# Editing a nanobody against a single-strand-binding protein

The target is a single-strand-binding protein from Cyanophyceae.

Target sequence: MNLCILQAEIMQEPQLRYTPDNQLAVTDMLVQFPGLRPDDPQGRLKVVAWGGLAEQSVKQFKTGDQVLIEGRLGMVKVDLPGGSRTTRAELTAARIFPVQVGESVGGEAVPPAAPVATSAPSPTPVTDEPGADSTPF

Starting nanobody, numbered sequentially rather than by an antibody scheme: QVQLAESGGGLVQPGGSLRLSCSASGGTFSEYLLGWYRQAPGKQRELVASILDYVEPYTNYADSVKGRFTISRDNVEKRVYLEMNNLKPEDTAVYYCNAYYGRRFYWGQGTQVTVSS

Predicted complex (target, then binder):
């Protein structure tokens, strides 16, 4: 069995692309997650989605979103700048769910933001963030 | 706190080139999601390009600049760059350096790029 379940933060938003001949949608995103121990550096992982999940992910997920990803872990070879090659893990998502993080424990709720047409870098995290509890750490 | 400062904006003729630079201080630079955004008068701010360190540099570009602009970063000098080639009048905007770090977005002051016909 190859089943991986990961809760992670979207760092690089999904980018939509299509295979040759524009037949199949695919998206890549880069996520970040805590290490196994509190002092470990955060991990990063490329997540790939295909087809309808790819198209939906591009519309749904942005930098800073918490997600729960169910998928299969694979190892792929990549070419580095400078000509060397390496092997890295890659998660092929079967499902991706938004996660409402309970970061408002004891904190104040932010006012609901007016629904706005999405624009990168929506001022949501800096001016009137909907549920963005830009908690100062 | 993360602090960002842009430079390299200016006036250029269509078809010309500019290189924007942004210096960063504070935090751990290698962990930043770095980007360039732009805002033209009367329009909303839009992503131009972003770059995140990974096994290889992981980059995103707006469709309107793909093939013409290149984002890069220098972790030693703690700088992010935007090489802008084949500039068009529609590229006229204030360009902002951006970092996402510690679940917060940080912004520079902006630098004006004007492509005059």
């Amino acid at each position: 069995m190859n089943l991986c379940i990961l809760q992670a933060e979207i760092m690089q938003e999904p980018q939509l692309r299509y295979t040759p001949d524009n037949q199949l949608a695919v998206t890549d995103m880069l996520v970040q997650f805590p290490g196994l121990r509190p002092d470990d550096p955060q991990g990063r992982l490329k997540v790939v989605a295909w087809g309808g999940l790819a198209e939906q992910s591009v519309k749904q997920f942005k930098t800073g979103d918490q997600v729960l990803i169910e998928g299969r872990l694979g190892m792929v070879k990549v070419d580095l700048p400078g000509g060397s090659r390496t092997t890295r893990a890659e998660l092929t998502a079967a499902r991706i769910f938004p996660v409402q993080v309970g970061e408002s424990v004891g904190g104040e709720a932010v006012p609901p933001a007016a629904p706005v047409a999405t624009s990168a870098p929506s001022p949501t995290p800096v001016t009137d963030e909907p549920g963005a509890d830009s908690t100062p750490f | 706190q993360v602090q960002l400062a842009e430079s390299g904006g200016g006036l250029v003729q269509p078809g010309g080139s500019l290189r924007l630079s942004c210096s960063a201080s504070g935090g751990t630079f290698s962990e930043y999601l770095l980007g360039w955004y732009r805002q033209a008068p009367g329009k909303q701010r839009e992503l131009v390009a972003s770059i995140l360190d990974y096994v290889e540099p992981y980059t995103n570009y707006a469709d309107s600049v793909k093939g013409r602009f290149t984002i890069s970063r220098d972790n030693v000098e703690k700088r992010v760059y935007l090489e802008m080639n084949n500039l068009k009048p529609e590229d006229t905007a204030v360009y902002y350096c951006n970092a996402y770090y510690g679940r917060r977005f940080y912004w520079g002051q902006g630098t004006q790029v004007t492509v005059s016909s």

All structures and binding effects here are computed predictions, and none comes from an experiment.

## Mutant 1: S50→N + I51→N

What happens when two neighbours in the binder's CDR2 both become asparagine?

Result: Predicted affinity decreases sharply, and the starting design remains the running best. There, S50 hydrogen-bonds to target Q12, which I51 only grazes. The mutant cannot be placed reliably, so its contacts are unknown. Losing hydrophobic I51 may unsettle the base of the loop, but neither edit is tested alone.

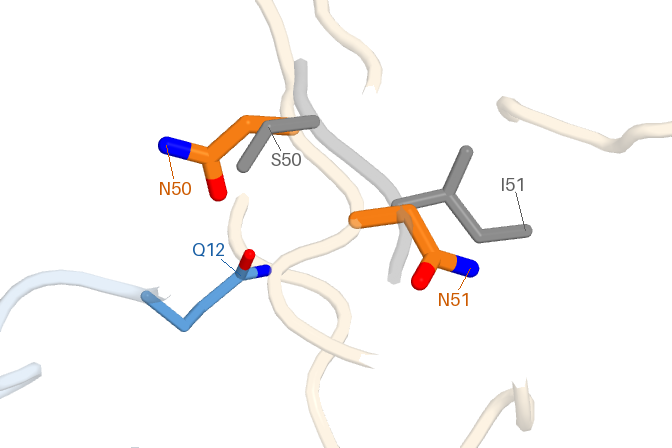
S50→N + I51→N laid onto the earlier pose near target Q12, with old side chains gray, new ones orange and target residues blue. Each close-up shows one of several predicted models, with close polar atoms joined by dashes; a bond that most other predictions lack is treated as absent in the text.

## Mutant 2: S50→N + L52→I + V55→L + Y58→V

How does asparagine at 50 fare alongside three aliphatic replacements in CDR2?

Result: Predicted affinity increases, and all four edits enter the running best. N50 keeps the hydrogen bond to target Q12. I52 retains contact with target M11, L30 and R44 and adds Q12, while L55 meets target R88 as valine did. V58 keeps its contact and backbone hydrogen bond with Q12 but gives up target L30 and K46.

The pose shifts: binder N60 trades its hydrogen bond to Q12 for one to the backbone of target E13, and binder Y54 loses its bonds to the backbone of target K46 and A89. A better fit around Q12 may outweigh the losses, though no single edit can be credited.

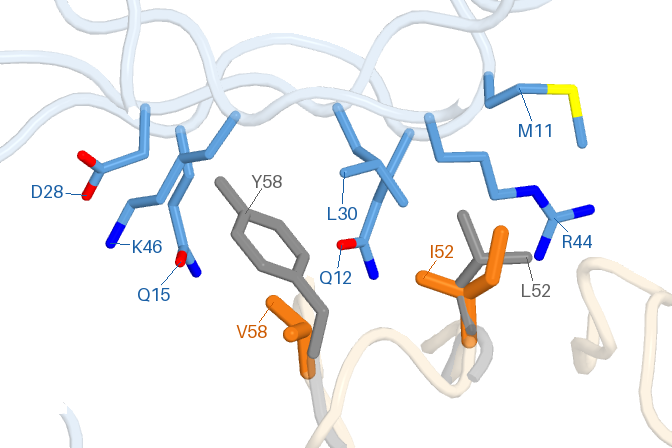
L52→I + Y58→V with target M11, Q12, L30, R44 and K46.

## Mutant 3: L33→V + N50→S

What follows from shortening a CDR1 leucine while restoring serine in CDR2?

Result: The pair is expected to reduce affinity greatly and is dropped. In the running best, L33 rests against target M11 and T63, and N50 bonds to target Q12. The mutant has no dependable pose. Since serine makes that bond in the starting design, suspicion falls on valine's shorter reach, although the edits are not separated.

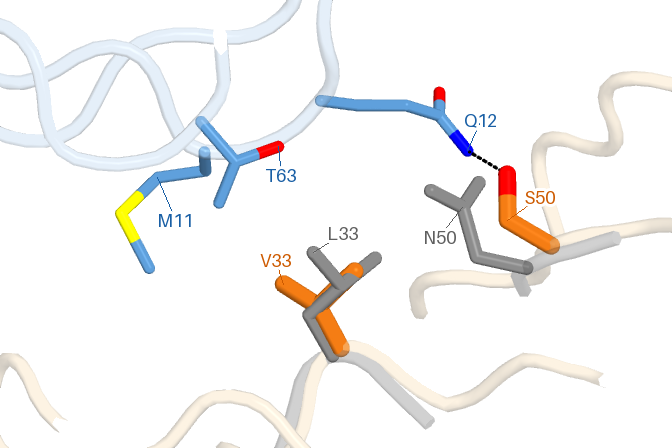
L33→V + N50→S with target M11, Q12 and T63.

## Mutant 4: L33→T + I51→D + T59→A + R103→Q

How does the binder respond to edits across all three CDRs?

Result: The set is predicted to be severely damaging, leaving the running best unchanged. No clear binding arrangement emerges. Of the old residues, only L33 makes substantial contact. I51 and T59 brush target Q12, and R103 skims target E9, G64, Q66 and V101. Putting polar groups in place of hydrophobic L33 and I51 is a plausible cause.

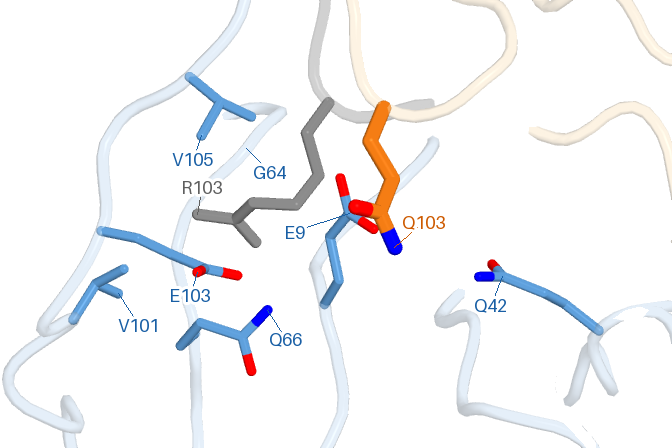
R103→Q laid onto the earlier pose, near target E9, G64, Q66 and V101.

## Mutant 5: I52→L + V58→T + Y100→R + Y101→I

What if two size-preserving CDR2 edits accompany the replacement of adjacent CDR3 tyrosines?

Result: Predicted affinity decreases steeply, and nothing is carried forward. Binder Y100 normally hydrogen-bonds to target E9 and lies against E9, M11, T63 and G64. Arginine could in principle pair with the glutamate, yet the mutant's placement is uncertain. The missing aromatic ring may matter more than the added charge, but the other edits cloud that reading.

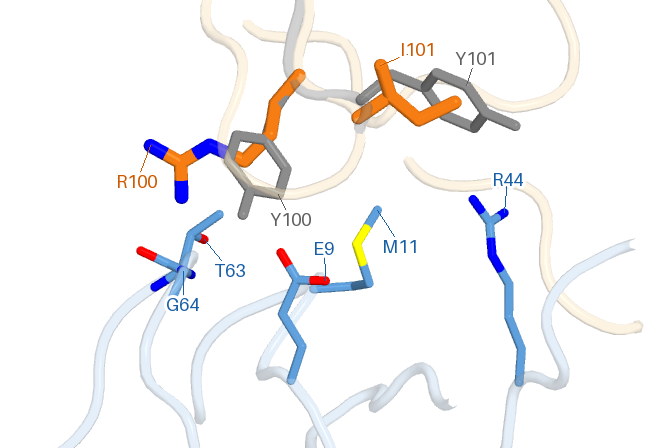
Y100→R + Y101→I on the earlier pose, with target E9, M11, R44, T63 and G64.

## Mutant 6: V58→T

What does this CDR2 threonine do by itself?

Result: It is predicted to be tolerated, with no clear gain, so the running best keeps V58. Threonine preserves both the contact and the backbone hydrogen bond with target Q12, as might be expected of a residue shaped like valine. The pose shifts and binder I52 loses contact with target R44, at no evident net cost.

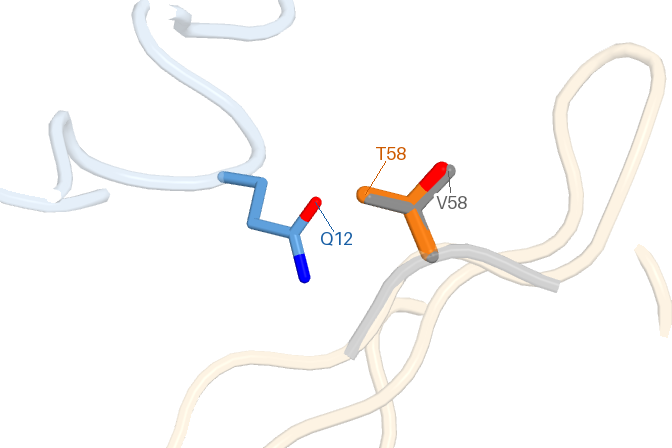
V58→T beside target Q12, with the old binder laid onto the new pose.

## Mutant 7: L33→V + Y54→D + T59→K + Y100→T

What comes of smaller side chains at binder positions 33, 54 and 100, plus a CDR2 lysine?

Result: These edits are expected to reduce affinity heavily, and the running best stands. No trustworthy pose is found. Y54 had lain against target L30, R44, L45 and R88. Aspartate complements the arginines in charge but offers the leucines little. Because L33 and Y100 shrink too, the loss may reflect less nonpolar contact throughout the site.

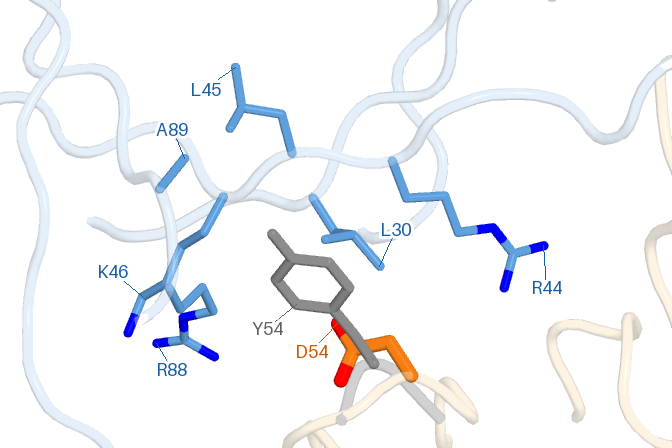
Y54→D on the earlier pose, among target L30, R44, L45, K46 and R88.

## Mutant 8: T59→G + Y100→N + Y101→H + R104→Q

How does a CDR2 glycine combine with three polar replacements in CDR3?

Result: The combination is predicted to be highly damaging and is discarded. Its contacts cannot be modelled with confidence. In the running best, Y101 and R104 have no lasting hold on the target and T59 is marginal. That makes Y100, with its bond to target E9, the likeliest source of the loss.

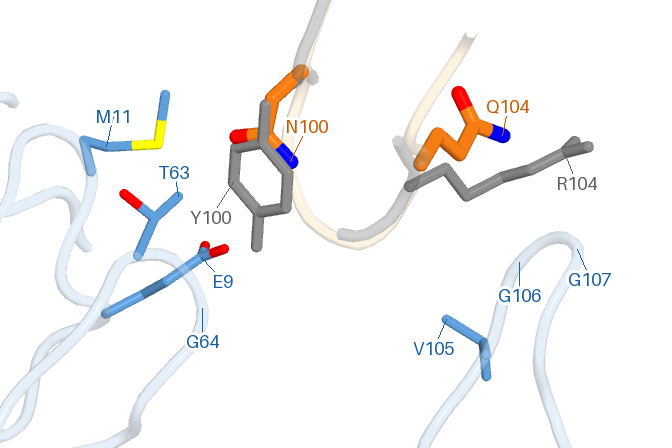
Y100→N + R104→Q on the earlier pose, with target E9, M11, T63, G64 and V105.

## Mutant 9: Y100→N

What happens when this CDR3 edit is made alone?

Result: Predicted affinity decreases drastically, so Y100 stays. This edit is enough to leave the binder without a well-defined pose. Asparagine can form hydrogen bonds, but it is probably too short to reach target E9 while also covering M11, T63 and G64 as the tyrosine does.

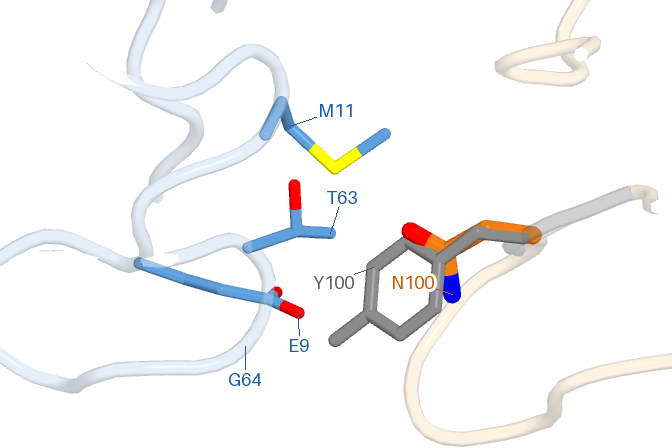
Y100→N laid onto the earlier pose, facing target E9, M11, T63 and G64.

## Mutant 10: T59→V

Does exchanging a hydroxyl for a methyl at this CDR2 position matter?

Result: Predicted affinity is essentially unchanged, and the running best retains T59. Although the pose moves, either residue makes only glancing contact with target Q12. The hydroxyl therefore seems to contribute little to the interface.

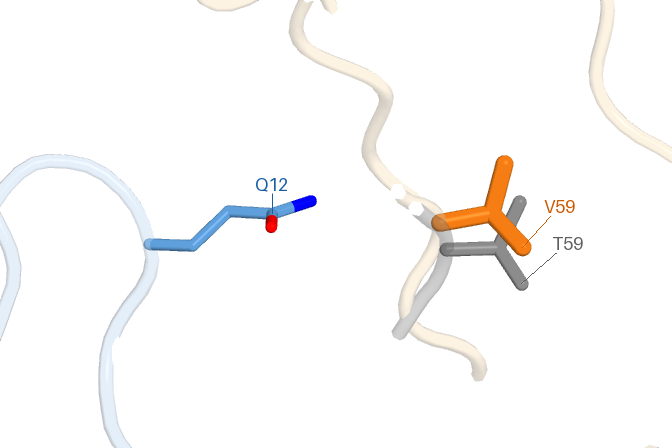
T59→V next to target Q12.

## Mutant 11: Y54→S + Y100→H

What if a CDR2 tyrosine becomes serine and a CDR3 tyrosine becomes histidine?

Result: The pair is expected to reduce affinity by a wide margin and is not kept. No reliable complex emerges. Serine removes the ring that met target L30, R44, L45 and R88. Histidine keeps a ring, but a smaller, more polar one that may not span target E9 and M11. Either edit could be responsible.

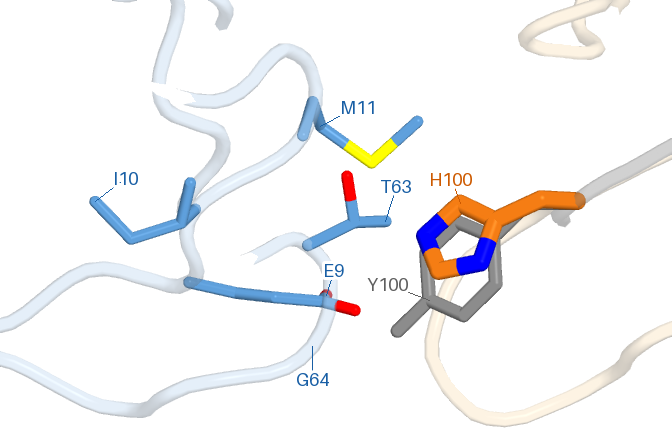
Y100→H on the earlier pose, with target E9, I10, M11, T63 and G64.

## Mutant 12: N50→Y + I52→Y + L55→F + R104→F

What is the effect of adding aromatic rings to CDR2 and CDR3?

Result: They are predicted to be very damaging, and the running best is unchanged. The mutant's position on the target is unresolved. N50 had bonded to target Q12, I52 had nestled among target M11, Q12, L30 and R44, and L55 had met target R88, while R104 had no steady partner. Crowding at 50 and 52 is one possible explanation.

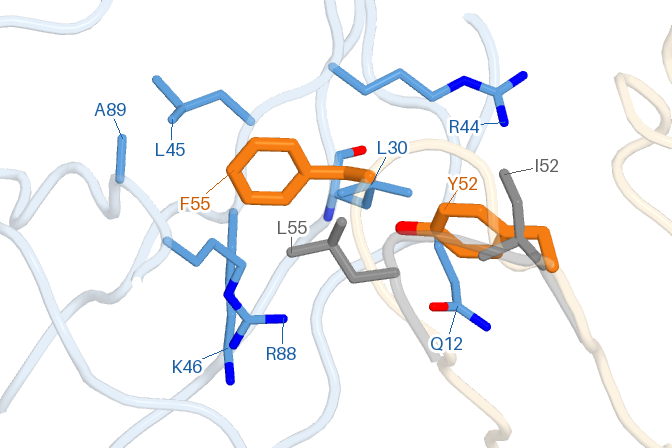
I52→Y + L55→F on the earlier pose, near target Q12, L30, R44 and R88.

## Mutant 13: D53→E + Y101→G

How does a longer CDR2 acid fare together with removal of a CDR3 side chain?

Result: The pair is expected to enhance affinity, and both edits join the running best. D53 had only skimmed target R44, whereas E53 makes a backbone hydrogen bond to it in a shifted pose. Position 101 has no steady target contact before or after. The new bond may explain the gain, or glycine may let CDR3 settle differently.

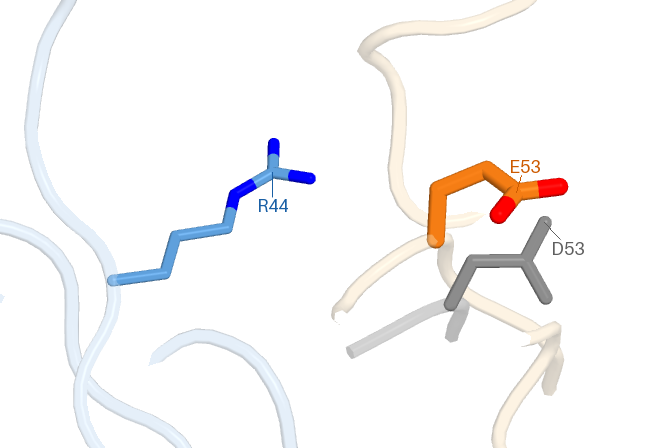
D53→E beside target R44.

## Mutant 14: V58→N + F105→L

What follows from an amide in CDR2 and a leucine in place of a CDR3 phenylalanine?

Result: Predicted affinity decreases markedly, and neither edit is retained. V58 had contacted target Q12 and F105 had leaned on target T63, but the mutant gives no credible pose for comparison. Threonine was tolerated at 58, so polarity alone is an unlikely cause. Asparagine's different shape or the lost ring at 105 could be.

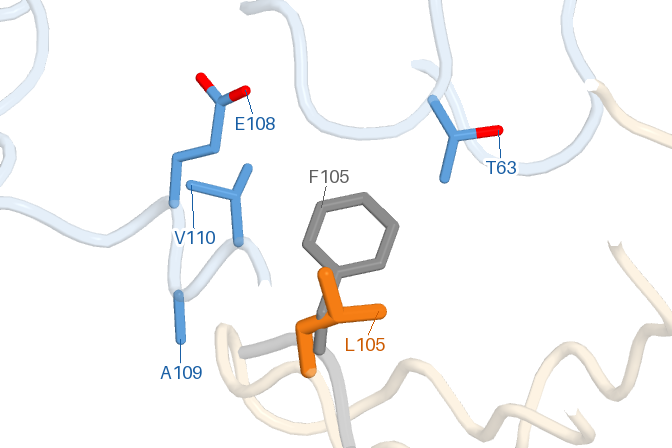
F105→L on the earlier pose, with target T63, E108, A109 and V110.

## Mutant 15: N50→L

How does a nonpolar residue of similar size compare with this CDR2 asparagine?

Result: Leucine is predicted to be strongly damaging, so N50 remains. The binder can no longer be placed with any certainty. Serine and asparagine can both hydrogen-bond to target Q12 from here, whereas leucine's side chain cannot, which suggests that Q12 needs a compact polar partner.

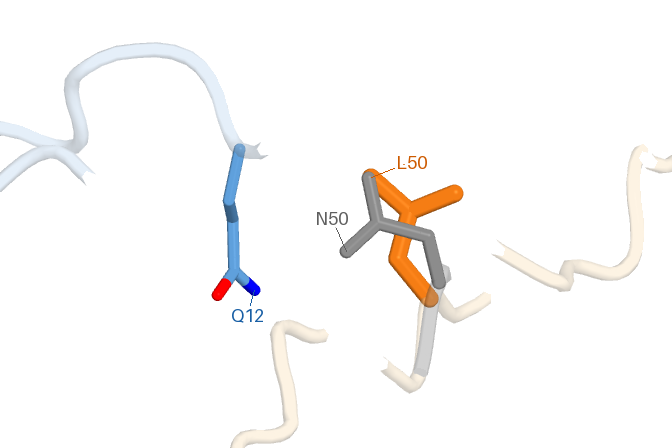
N50→L beside target Q12.

## Mutant 16: Y54→S + R103→N

What does serine at CDR2 position 54 do when paired with an asparagine in CDR3?

Result: Predicted affinity decreases greatly, and the running best holds. In a shifted pose, S54 reaches only target L30, having lost R44, L45 and R88. Position 103 goes from faint contact with target E9, Q66 and V101 to faint contact with E9 alone. The lost tyrosine surface is the more likely cause, though it is not isolated.

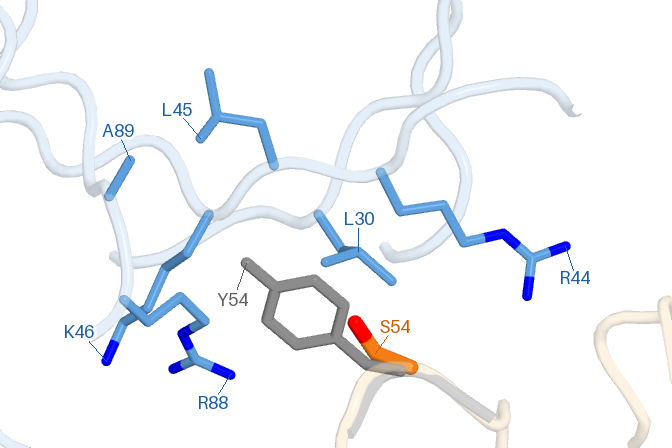
Y54→S among target L30, R44, L45, K46, R88 and A89.

## Mutant 17: E56→G

What happens when this CDR2 glutamate loses its side chain?

Result: The edit is predicted to be advantageous and becomes part of the running best. E56 formed a salt bridge with target R88 in the starting design, but by this stage it rests against target P81. G56 makes no persistent contact, and the pose shifts. The contacts do not explain the gain, though glycine may ease the loop's turn.

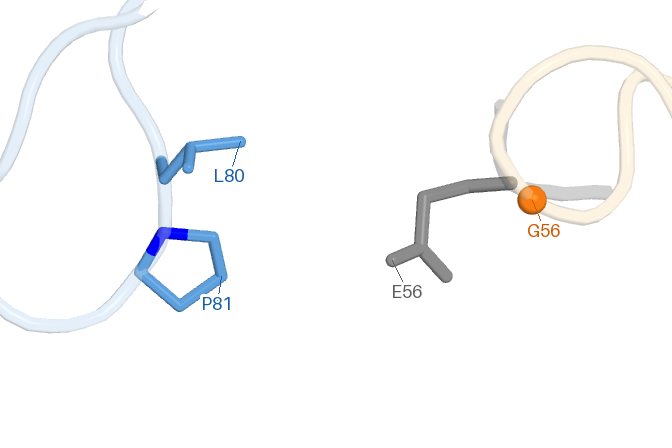
E56→G near target L80 and P81.

## Mutant 18: L33→I

How does the binder take the exchange of a CDR1 leucine for its isomer?

Result: The edit is expected to reduce affinity sharply, and L33 is kept. In a shifted pose, I33 contacts target Q12 instead of M11 and T63. Binder N60 gains contact with Q12, while binder Y61 loses its backbone hydrogen bond to target Q15. Isoleucine branches next to the backbone, like the valine and threonine tried here in combinations, so this site may need leucine's particular shape.

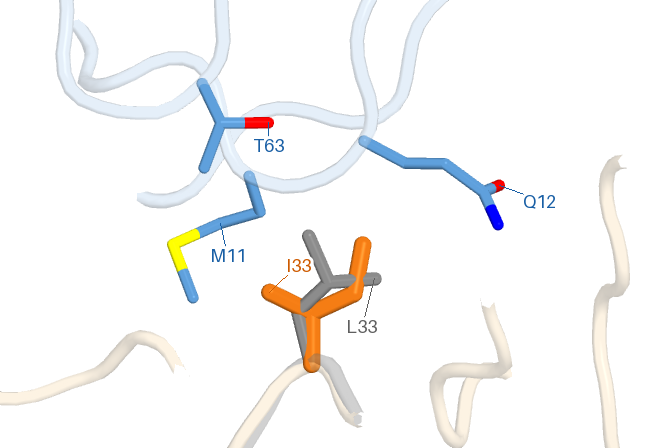
L33→I with target M11, Q12 and T63, the old binder laid onto the new pose.

## The final design

The overall best is mutant 17, which carries S50→N + L52→I + D53→E + V55→L + E56→G + Y58→V + Y101→G relative to the start. Its predicted affinity is far higher than the starting design's, and its interface is modelled with confidence.

Final sequence: QVQLAESGGGLVQPGGSLRLSCSASGGTFSEYLLGWYRQAPGKQRELVANIIEYLGPVTNYADSVKGRFTISRDNVEKRVYLEMNNLKPEDTAVYYCNAYGGRRFYWGQGTQVTVSS

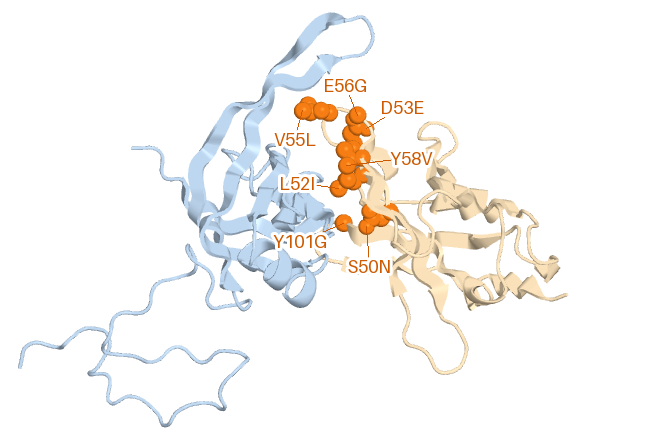
The whole final complex, with the target pale blue, the binder pale orange and side chains that differ from the start as orange spheres.

## What this target wants from a binder

The predictions favor nonpolar cover over the target's strand residues M11 and L30, bordered by hydrogen bonds. Single edits give the firmest support to three binder residues: Y100, which bonds to target E9 and covers M11, T63 and G64; L33, which meets M11 and T63; and N50, a compact polar partner for target Q12. Combined edits also suggest keeping a large aromatic at 54, against target L30, R44, L45 and K46.

Around these, the favored design sets aliphatic I52 among target M11, Q12, L30 and R44. Binder L55, R103 and F105 lie against target R88, Q66 and T63, respectively. Backbone hydrogen bonds link binder E31 and E53 to target R44, V58 to target Q12, and Y61 to target Q15, while framework N60 bonds to the backbone of target E13. There is some latitude at binder positions 58 and 59, which accept valine or threonine. Glycine is favored at 56 and, alongside E53, at 101.

The predictions argue against branching next to the backbone at 33, a nonpolar side chain at 50, and shrinking either tyrosine at 54 or 100. Polar residues at 51, bulky rings at 50 and 52, and V58→N + F105→L are also disfavored, though that evidence comes only from mutants with several edits.